Side-chain swaps in a nanobody against a Treponema cofactor biosynthesis protein

The target was a dinitrogenase iron-molybdenum cofactor biosynthesis protein from Treponema, possibly just one domain of it. The site spanned helices, strands and loops in its C-terminal half, mixing hydrophobic and polar side chains. The binder was a 114-residue nanobody, numbered sequentially rather than by an antibody scheme. All structures and binding outcomes here were computed, not measured.

Target: MAYKIAIGTSDKKSVNLHFGEIESVSVYEVNESDGSYSFLEERKITRDPEKEECESGCSCGSNFAVKVGEVVSDCTYFLVAKIGPKPHRLLQENKVNCLEAPFEIEEAVSKLNGYYISHKKRESHVF

Starting nanobody: QVQLVESGGGLVQVGGSLRLSCVVSGSVSFTGYIGWYRQAPGKRREMVADIGFFGITNYAGSVKGRFTISRDNAKKTSYLQMNNVKPEDTGVYYCRLEYYDDYWGQGTQVTVSS

A model of the two together, with the target as the first chain:
Amino acid sequence: MAYKIAIGTSDKKSVNLHFGEIESVSVYEVNESDGSYSFLEERKITRDPEKEECESGCSCGSNFAVKVGEVVSDCTYFLVAKIGPKPHRLLQENKVNCLEAPFEIEEAVSKLNGYYISHKKRESHVF
Amino acid sequence: QVQLVESGGGLVQVGGSLRLSCVVSGSVSFTGYIGWYRQAPGKRREMVADIGFFGITNYAGSVKGRFTISRDNAKKTSYLQMNNVKPEDTGVYYCRLEYYDDYWGQGTQVTVSS
């Protein structure tokens, strides 16, 4: 069995991009049984310069967070180096589990898979 | 469906130590920030400390160096170690989990006496 994670990375070695810096996300597939992972694809965050101009009362961070959430909606986790409280809440409201993991991808994936395996059974269909 | 249960509160003398626990149960992933807030009588609830899944911590200035937050992800539990407590640490301590929604516990009373 496998699941997907999205990672804000510029070097495919560490989770080194802050949420606001992301122009694309790297998507990986994680094998549940041994925690091995492989790169699947890079997904661009669509930016329309004409649409990204803010009007009065508009929050560009809010629109960006919604777009990112749509791009990673099939991923179990989304890893970034850092994310502010507003975009983080927007991702949460759209069911995106975004985690701050400013270190090596291998370490983050290992820890996440250990947790995922241990809690997969107990967190599904409780209630 | 989701329950946060605090424990470990009670009476403690000035300069003493106390350890609070928060156990999270129900259909929720324990991957969000978990933290502790406190409220003294007649005052607003204030953040004390929080900690992310990978161990990134934040502390209020008034408790930095005296309190230590930790979490055990396997047990879905957060701990707040309160050392060198002061009278101003008196209040009800609430556990908060940020995951899709905000989840709050019922609170546990901490009373610092001289």
């Amino acid at each position: 069995m496998a699941y997907k994670i999205a990672i804000g990375t510029s070097d495919k070695k560490s989770v080194n991009l802050h949420f606001g810096e992301i122009e694309s996300v790297s998507v990986y597939e994680v094998n549940e049984s041994d925690g091995s992972y492989s790169f699947l694809e890079e997904r661009k965050i669509t930016r329309d310069p004409e649409k990204e101009e803010c009007e009065s009362g508009c929050s560009c961070g809010s629109n960006f967070a919604v777009k990112v959430g749509e791009v990673v909606s099939d991923c179990t986790y989304f890893l970034v180096a850092k994310i502010g409280p507003k975009p983080h809440r927007l991702l949460q409201e759209n069911k995106v589990n975004c985690l701050e993991a400013p270190f090596e991808i291998e370490e983050a994936v290992s820890k996440l898979n250990g947790y995922y395996i241990s809690h997969k059974k107990r967190e599904s269909h409780v209630f | 469906q989701v329950q946060l249960v605090e424990s470990g509160g009670g009476l403690v003398q000035v300069g003493g130590s106390l350890r609070l626990s928060c156990v999270v149960s129900g259909s929720v992933s324990f991957t969000g920030y978990i933290g502790w807030y406190r409220q003294a009588p007649g005052k607003r609830r204030e953040m004390v400390a929080d900690i992310g899944f990978f161990g990134i911590t934040n502390y209020a200035g008034s408790v930095k160096g005296r309190f230590t937050i930790s979490r055990d992800n396997a047990k879905k539990t957060s701990y707040l170690q309160m050392n060198n407590v002061k009278p101003e640490d008196t209040g009800v301590y609430y556990c908060r989990l940020e995951y899709y929604d905000d989840y709050w516990g019922q609170g546990t009373q901490v009373t610092v006496s001289s």

Swaps always refer to nanobody residues. Each candidate was built on and compared with the reference, meaning the best design up to that point.

Next to the starting design, S27E+Y100R+D102K was predicted to bind far better, and it became the reference. In CDR3, Y100 had lain against target Q92, K95 and V96. R100 touched Q92, K95 and F127, with a backbone hydrogen bond to Q92. Position 102 gave up its salt bridge to target R89, and neither K102 nor E27 in CDR1 held a steady contact. Nanobody S29 gained a hydrogen bond to target E123. No single swap could be credited.

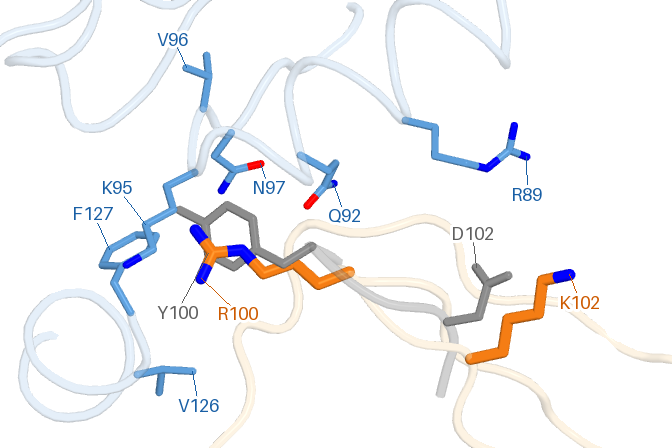
Y100R and D102K near target R89, Q92 and K95, with old side chains gray, new ones orange and target residues blue. Dashes in these pictures mark polar contacts in a single prediction; the text counts only contacts that most of the models share.

Y33D+I56L+Y99G probably impaired binding severely and was dropped. Y33 in CDR1 had hydrogen-bonded to target E100, I56 in CDR2 had rested on E100 and P102, and Y99 in CDR3 had grazed Q92 and N97. The candidate had no reliable placement. An aspartate near E100 may have been repelled, but the other swaps could also have been responsible.

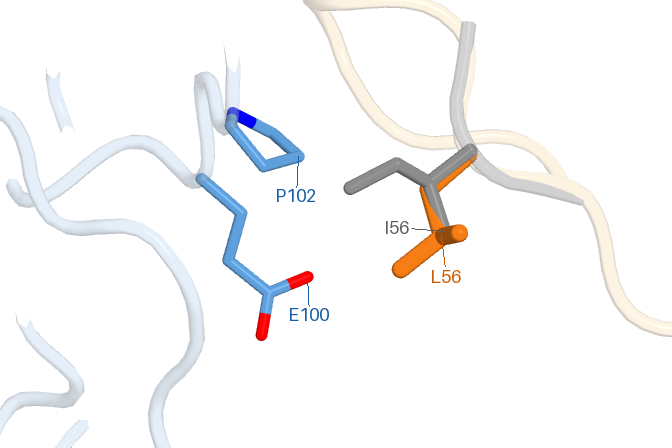
I56L by target E100 and P102, with the variant laid onto the earlier pose.

For S29L+T31S, the predicted call was much weaker binding, so the reference stayed. These CDR1 residues had hydrogen-bonded to the target, S29 to E123 and T31 to N97, and T31 also touched Y115. Leucine lacks the hydroxyl and serine lacks threonine's methyl, but without a dependable pose neither loss could be singled out.

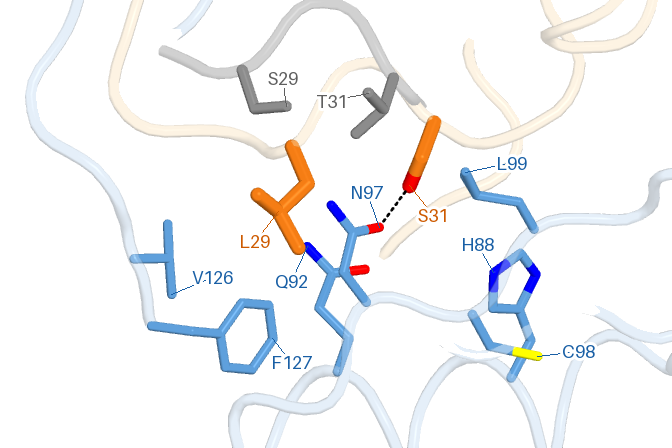
T31S and S29L with target residues including Q92, N97 and L99.

Once F30M+I56V was introduced, the modelled interaction strengthened, and both swaps were kept. M30 in CDR1 retained the packing and backbone hydrogen bond to target Y115, while the smaller V56 still sat on E100 and P102. Nanobody Y33 picked up target H88, and R100 lost its packing against Q92. Such similar contacts did little to explain the gain.

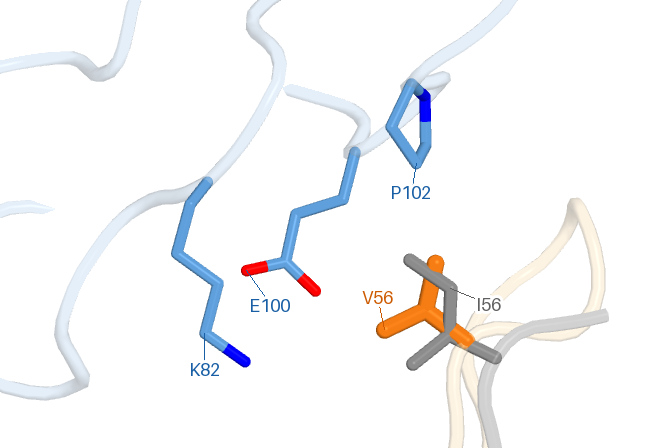
I56V beside target K82, E100 and P102.

The takeaway for E27Q+F54M+R100H was that predicted binding deteriorated sharply, and it was discarded. By then E27 had a salt bridge to target R122, which neutral glutamine cannot form. F54 in CDR2 had occupied a largely hydrophobic patch of target L99, A101, F103, A108, K111 and L112, where methionine might fill the space less well. R100 had bonded to Q92 through its backbone. No convincing pose emerged.

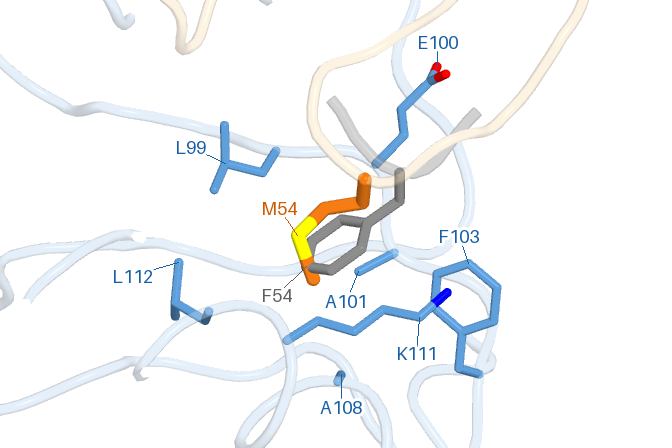
F54M among target L99, F103, A108 and L112.

Against the reference, F53P+F54A+R100Y was expected to bind far worse and was set aside. The nanobody settled in a different pose. Position 53 moved from target L112 and Y115 to Q92, N97 and L99, and A54 left the hydrophobic patch for K95 and N97. Y100 landed on target A101 and F103 instead. Removing both CDR2 rings plausibly took away the anchor for the original orientation.

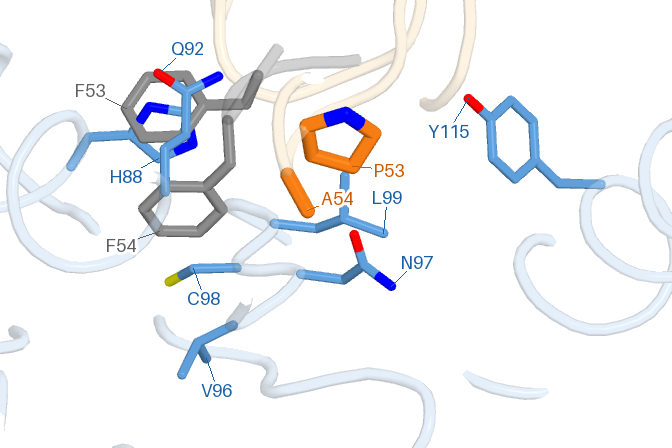
F54A and F53P near target Q92, N97 and L99, with the old binder laid onto the new pose.

T31V+R100F probably hurt binding badly and was not kept. V31 touched target Y77, L99 and Y115 but lost the hydrogen bond to N97. F100 spread across target Q92, K95, V96, N97, V126 and F127 without the backbone bond to Q92, and nanobody E27 lost its salt bridge to R122. The added packing apparently did not make up for the lost polar interactions.

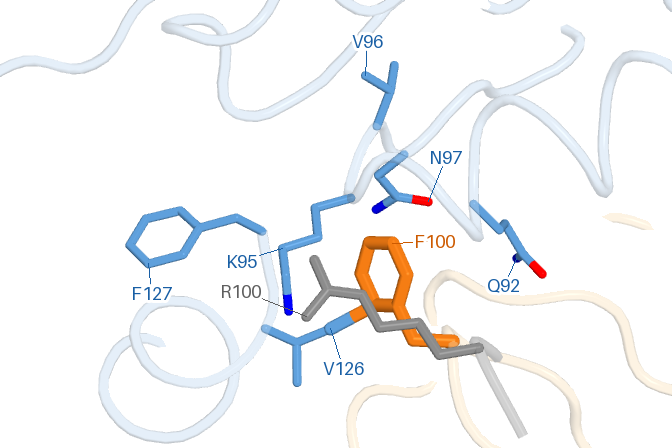
R100F against target Q92, K95, V96 and F127.

With Y33N, the prediction was enhanced binding, making this the new reference. Y33 had leaned on target H88 and hydrogen-bonded to E100, whereas N33 only brushed H88. In CDR3, however, E98 gained packing and a salt bridge with target R89, and Y99 settled onto N97. Removing the bulky ring may have let that loop seat better.

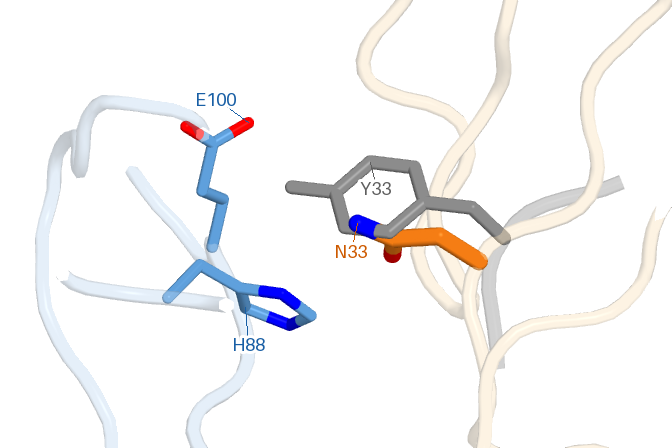
Y33N near target H88 and E100.

After K102Q, the computed interaction remained about the same, so K102 stayed. The lysine had hardly reached target R89, while glutamine lay against it, and nanobody T31 added contact with target Y77. Removing a positive charge near an arginine might seem helpful, but this position appeared to be peripheral.

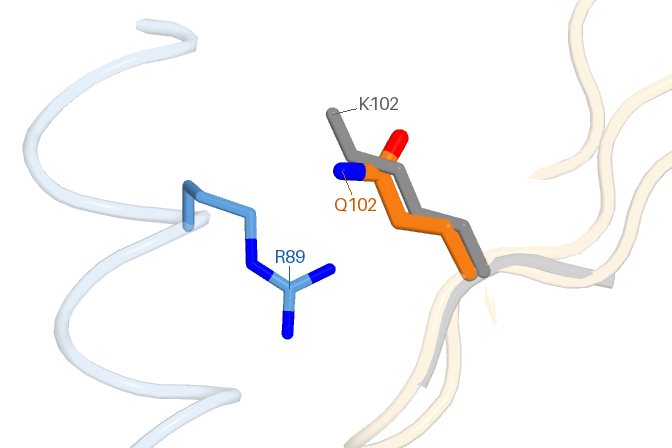
K102Q beside target R89.

For F54W+R100Y, the upshot was a steep fall in predicted binding, with no reliable pose, and the reference stood. Tryptophan may have been too large for the patch that held F54. However, R100 was replaced too, and it had been touching target K95 and making backbone hydrogen bonds to R89 and Q92.

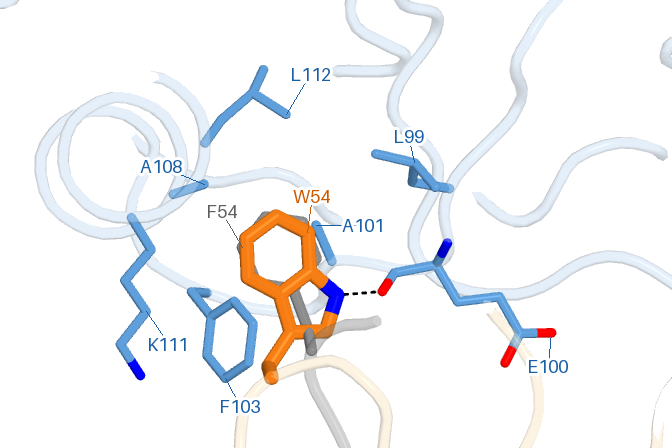
F54W at target L99, F103, K111 and L112.

Compared with the reference, T31S+F54W was also predicted to bind far worse and was dropped. Again the nanobody could not be placed with confidence. This fitted crowding at position 54, but serine also trimmed the residue that touched target N97 and Y115, so the cause stayed unresolved.

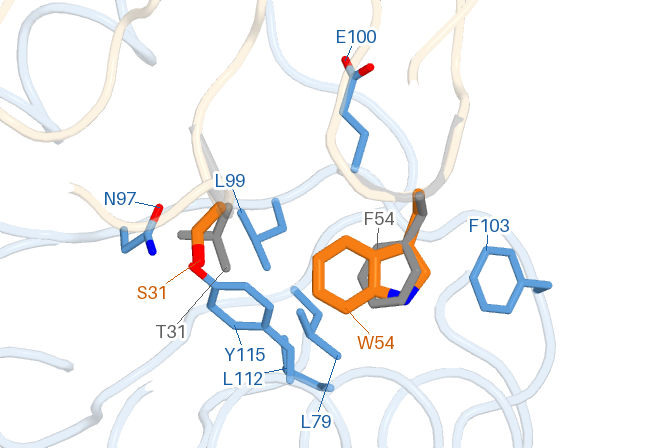
F54W and T31S near target N97, L99, F103 and Y115, with the variant laid onto the earlier pose.

T31V alone probably weakened binding greatly, and threonine was retained. Valine has nearly the same shape, with a methyl replacing the hydroxyl. It touched target Y77, N97 and Y115 but could not hydrogen-bond to N97. CDR3 loosened too: E98 lost its packing on target R89, R100 its backbone bond to R89, and Y99 its contact with N97. The hydroxyl seemed to help position the wider interface.

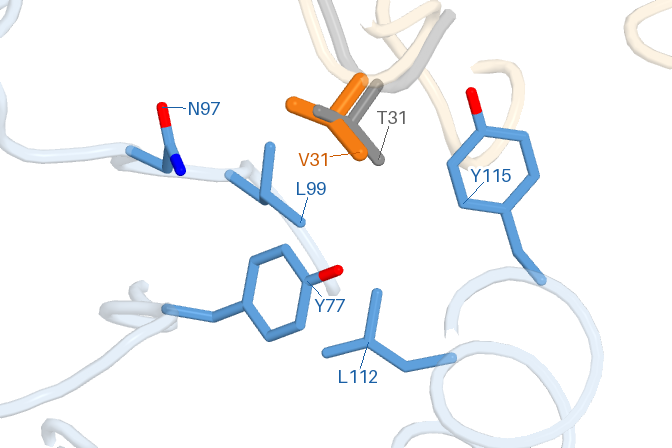
T31V among target Y77, N97 and Y115.

The predicted call on T31V+R100F+K102G was reduced binding, a plain loss that left the reference in place. V31 again lacked the bond to target N97. F100 kept the backbone bond to Q92 but not to R89, and G102 had no stable contact. Nanobody R96 also came near target R89, putting like charges together. The contacts did not explain why the loss was milder than with T31V alone.

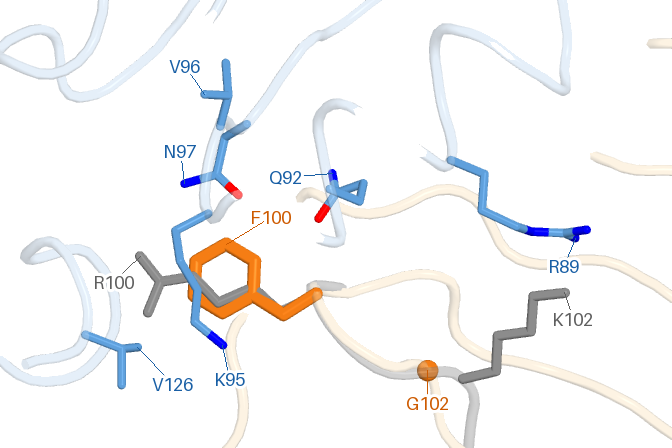
R100F and K102G near target R89, Q92 and K95.

With T31L in place, the modelled interaction weakened dramatically, and the swap was rejected. Leucine reached target Y77, N97, L99 and Y115 but could not replace threonine's hydrogen bond. Nanobody Y99 bonded to N97 instead and F53 gained target L99, yet E98's packing and R100's backbone bond at target R89 were lost. As with valine, hydrophobic contact seemed a poor substitute for the hydroxyl.

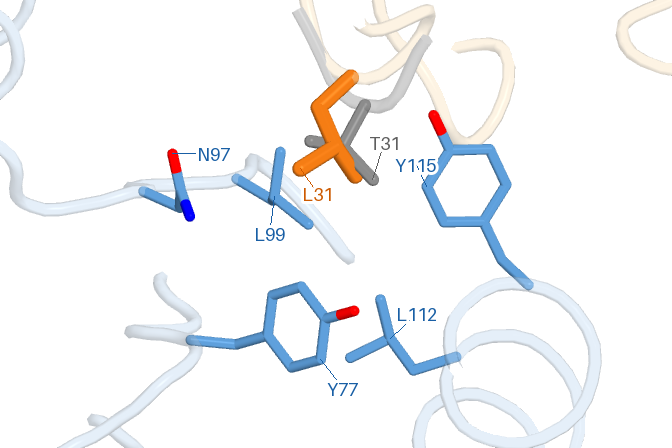
T31L among target Y77, N97, L99 and Y115.

The verdict on F53L+N58K was that predicted binding fell heavily, so neither CDR2 swap was kept. L53 held target Y115 but exchanged L112 for L99. N58 had only skimmed target K82, while K58 formed a salt bridge with E100. Meanwhile nanobody M30 lost its packing on Y115, F54 on A108 and Y99 on N97. The new charge pair apparently could not offset the looser fit.

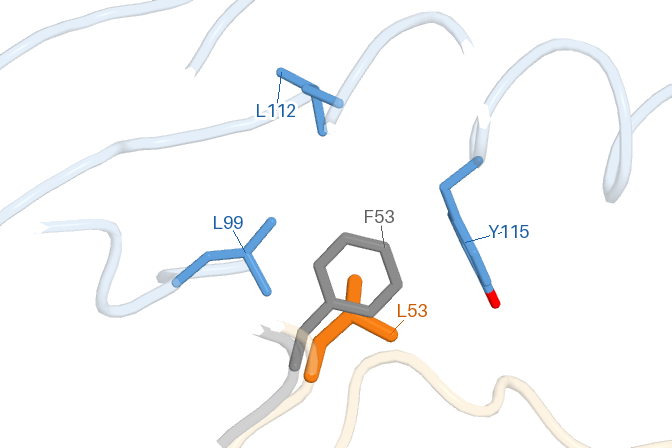
F53L beside target L99, L112 and Y115.

Relative to the reference, the reversion M30F was expected to bind far worse, and methionine stayed. Both residues packed against target Y115 and bonded to it through the backbone. With phenylalanine, nanobody F53 gained target L99, but R89 lost its packing and salt bridge with nanobody E98 and its bond to the R100 backbone. The rigid ring may have shifted the binder enough to pull CDR3 away.

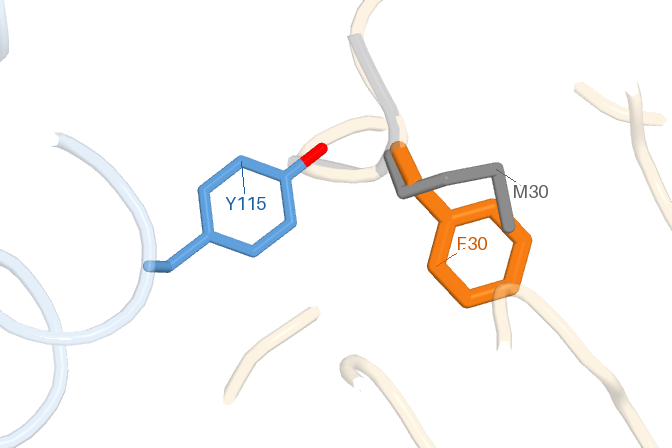
M30F against target Y115.

The best design overall was the Y33N candidate, carrying S27E+F30M+Y33N+I56V+Y100R+D102K. It had a confidently modelled interface and was predicted to bind far better than the start.

Final nanobody: QVQLVESGGGLVQVGGSLRLSCVVSGEVSMTGNIGWYRQAPGKRREMVADIGFFGVTNYAGSVKGRFTISRDNAKKTSYLQMNNVKPEDTGVYYCRLEYRDKYWGQGTQVTVSS

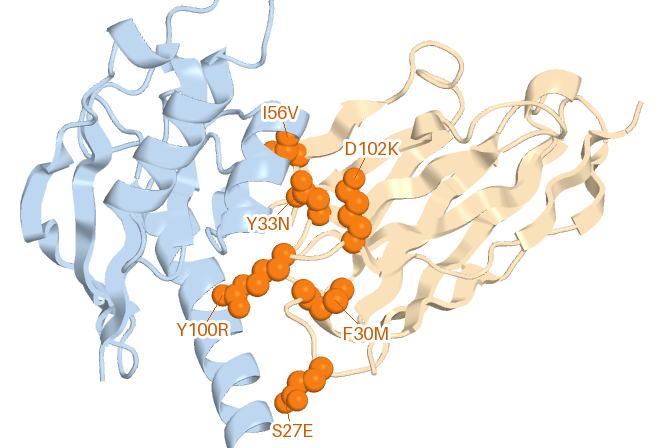
The final complex, with the target pale blue, the binder pale orange and side chains that differ from the start as orange spheres.

The predictions favored F53 and F54 against the target's hydrophobic face, with F53 on L112 and Y115 and F54 in the patch around L99, F103 and A108. Every replacement fared poorly, though always alongside other swaps. V56 sufficed against target E100 and P102. The clearest preferences were in CDR1: flexible methionine at 30 against target Y115, threonine at 31 to hydrogen-bond with target N97, and asparagine rather than tyrosine at 33. In CDR3, the favored arrangement paired acidic E98 with target R89, rested Y99 on N97 and bonded the R100 backbone to R89 and Q92, while position 102 accepted lysine or glutamine. The predictions argued against hydrophobic replacements at 31, phenylalanine at 30, and extra packing that cost CDR3 its hold on target R89.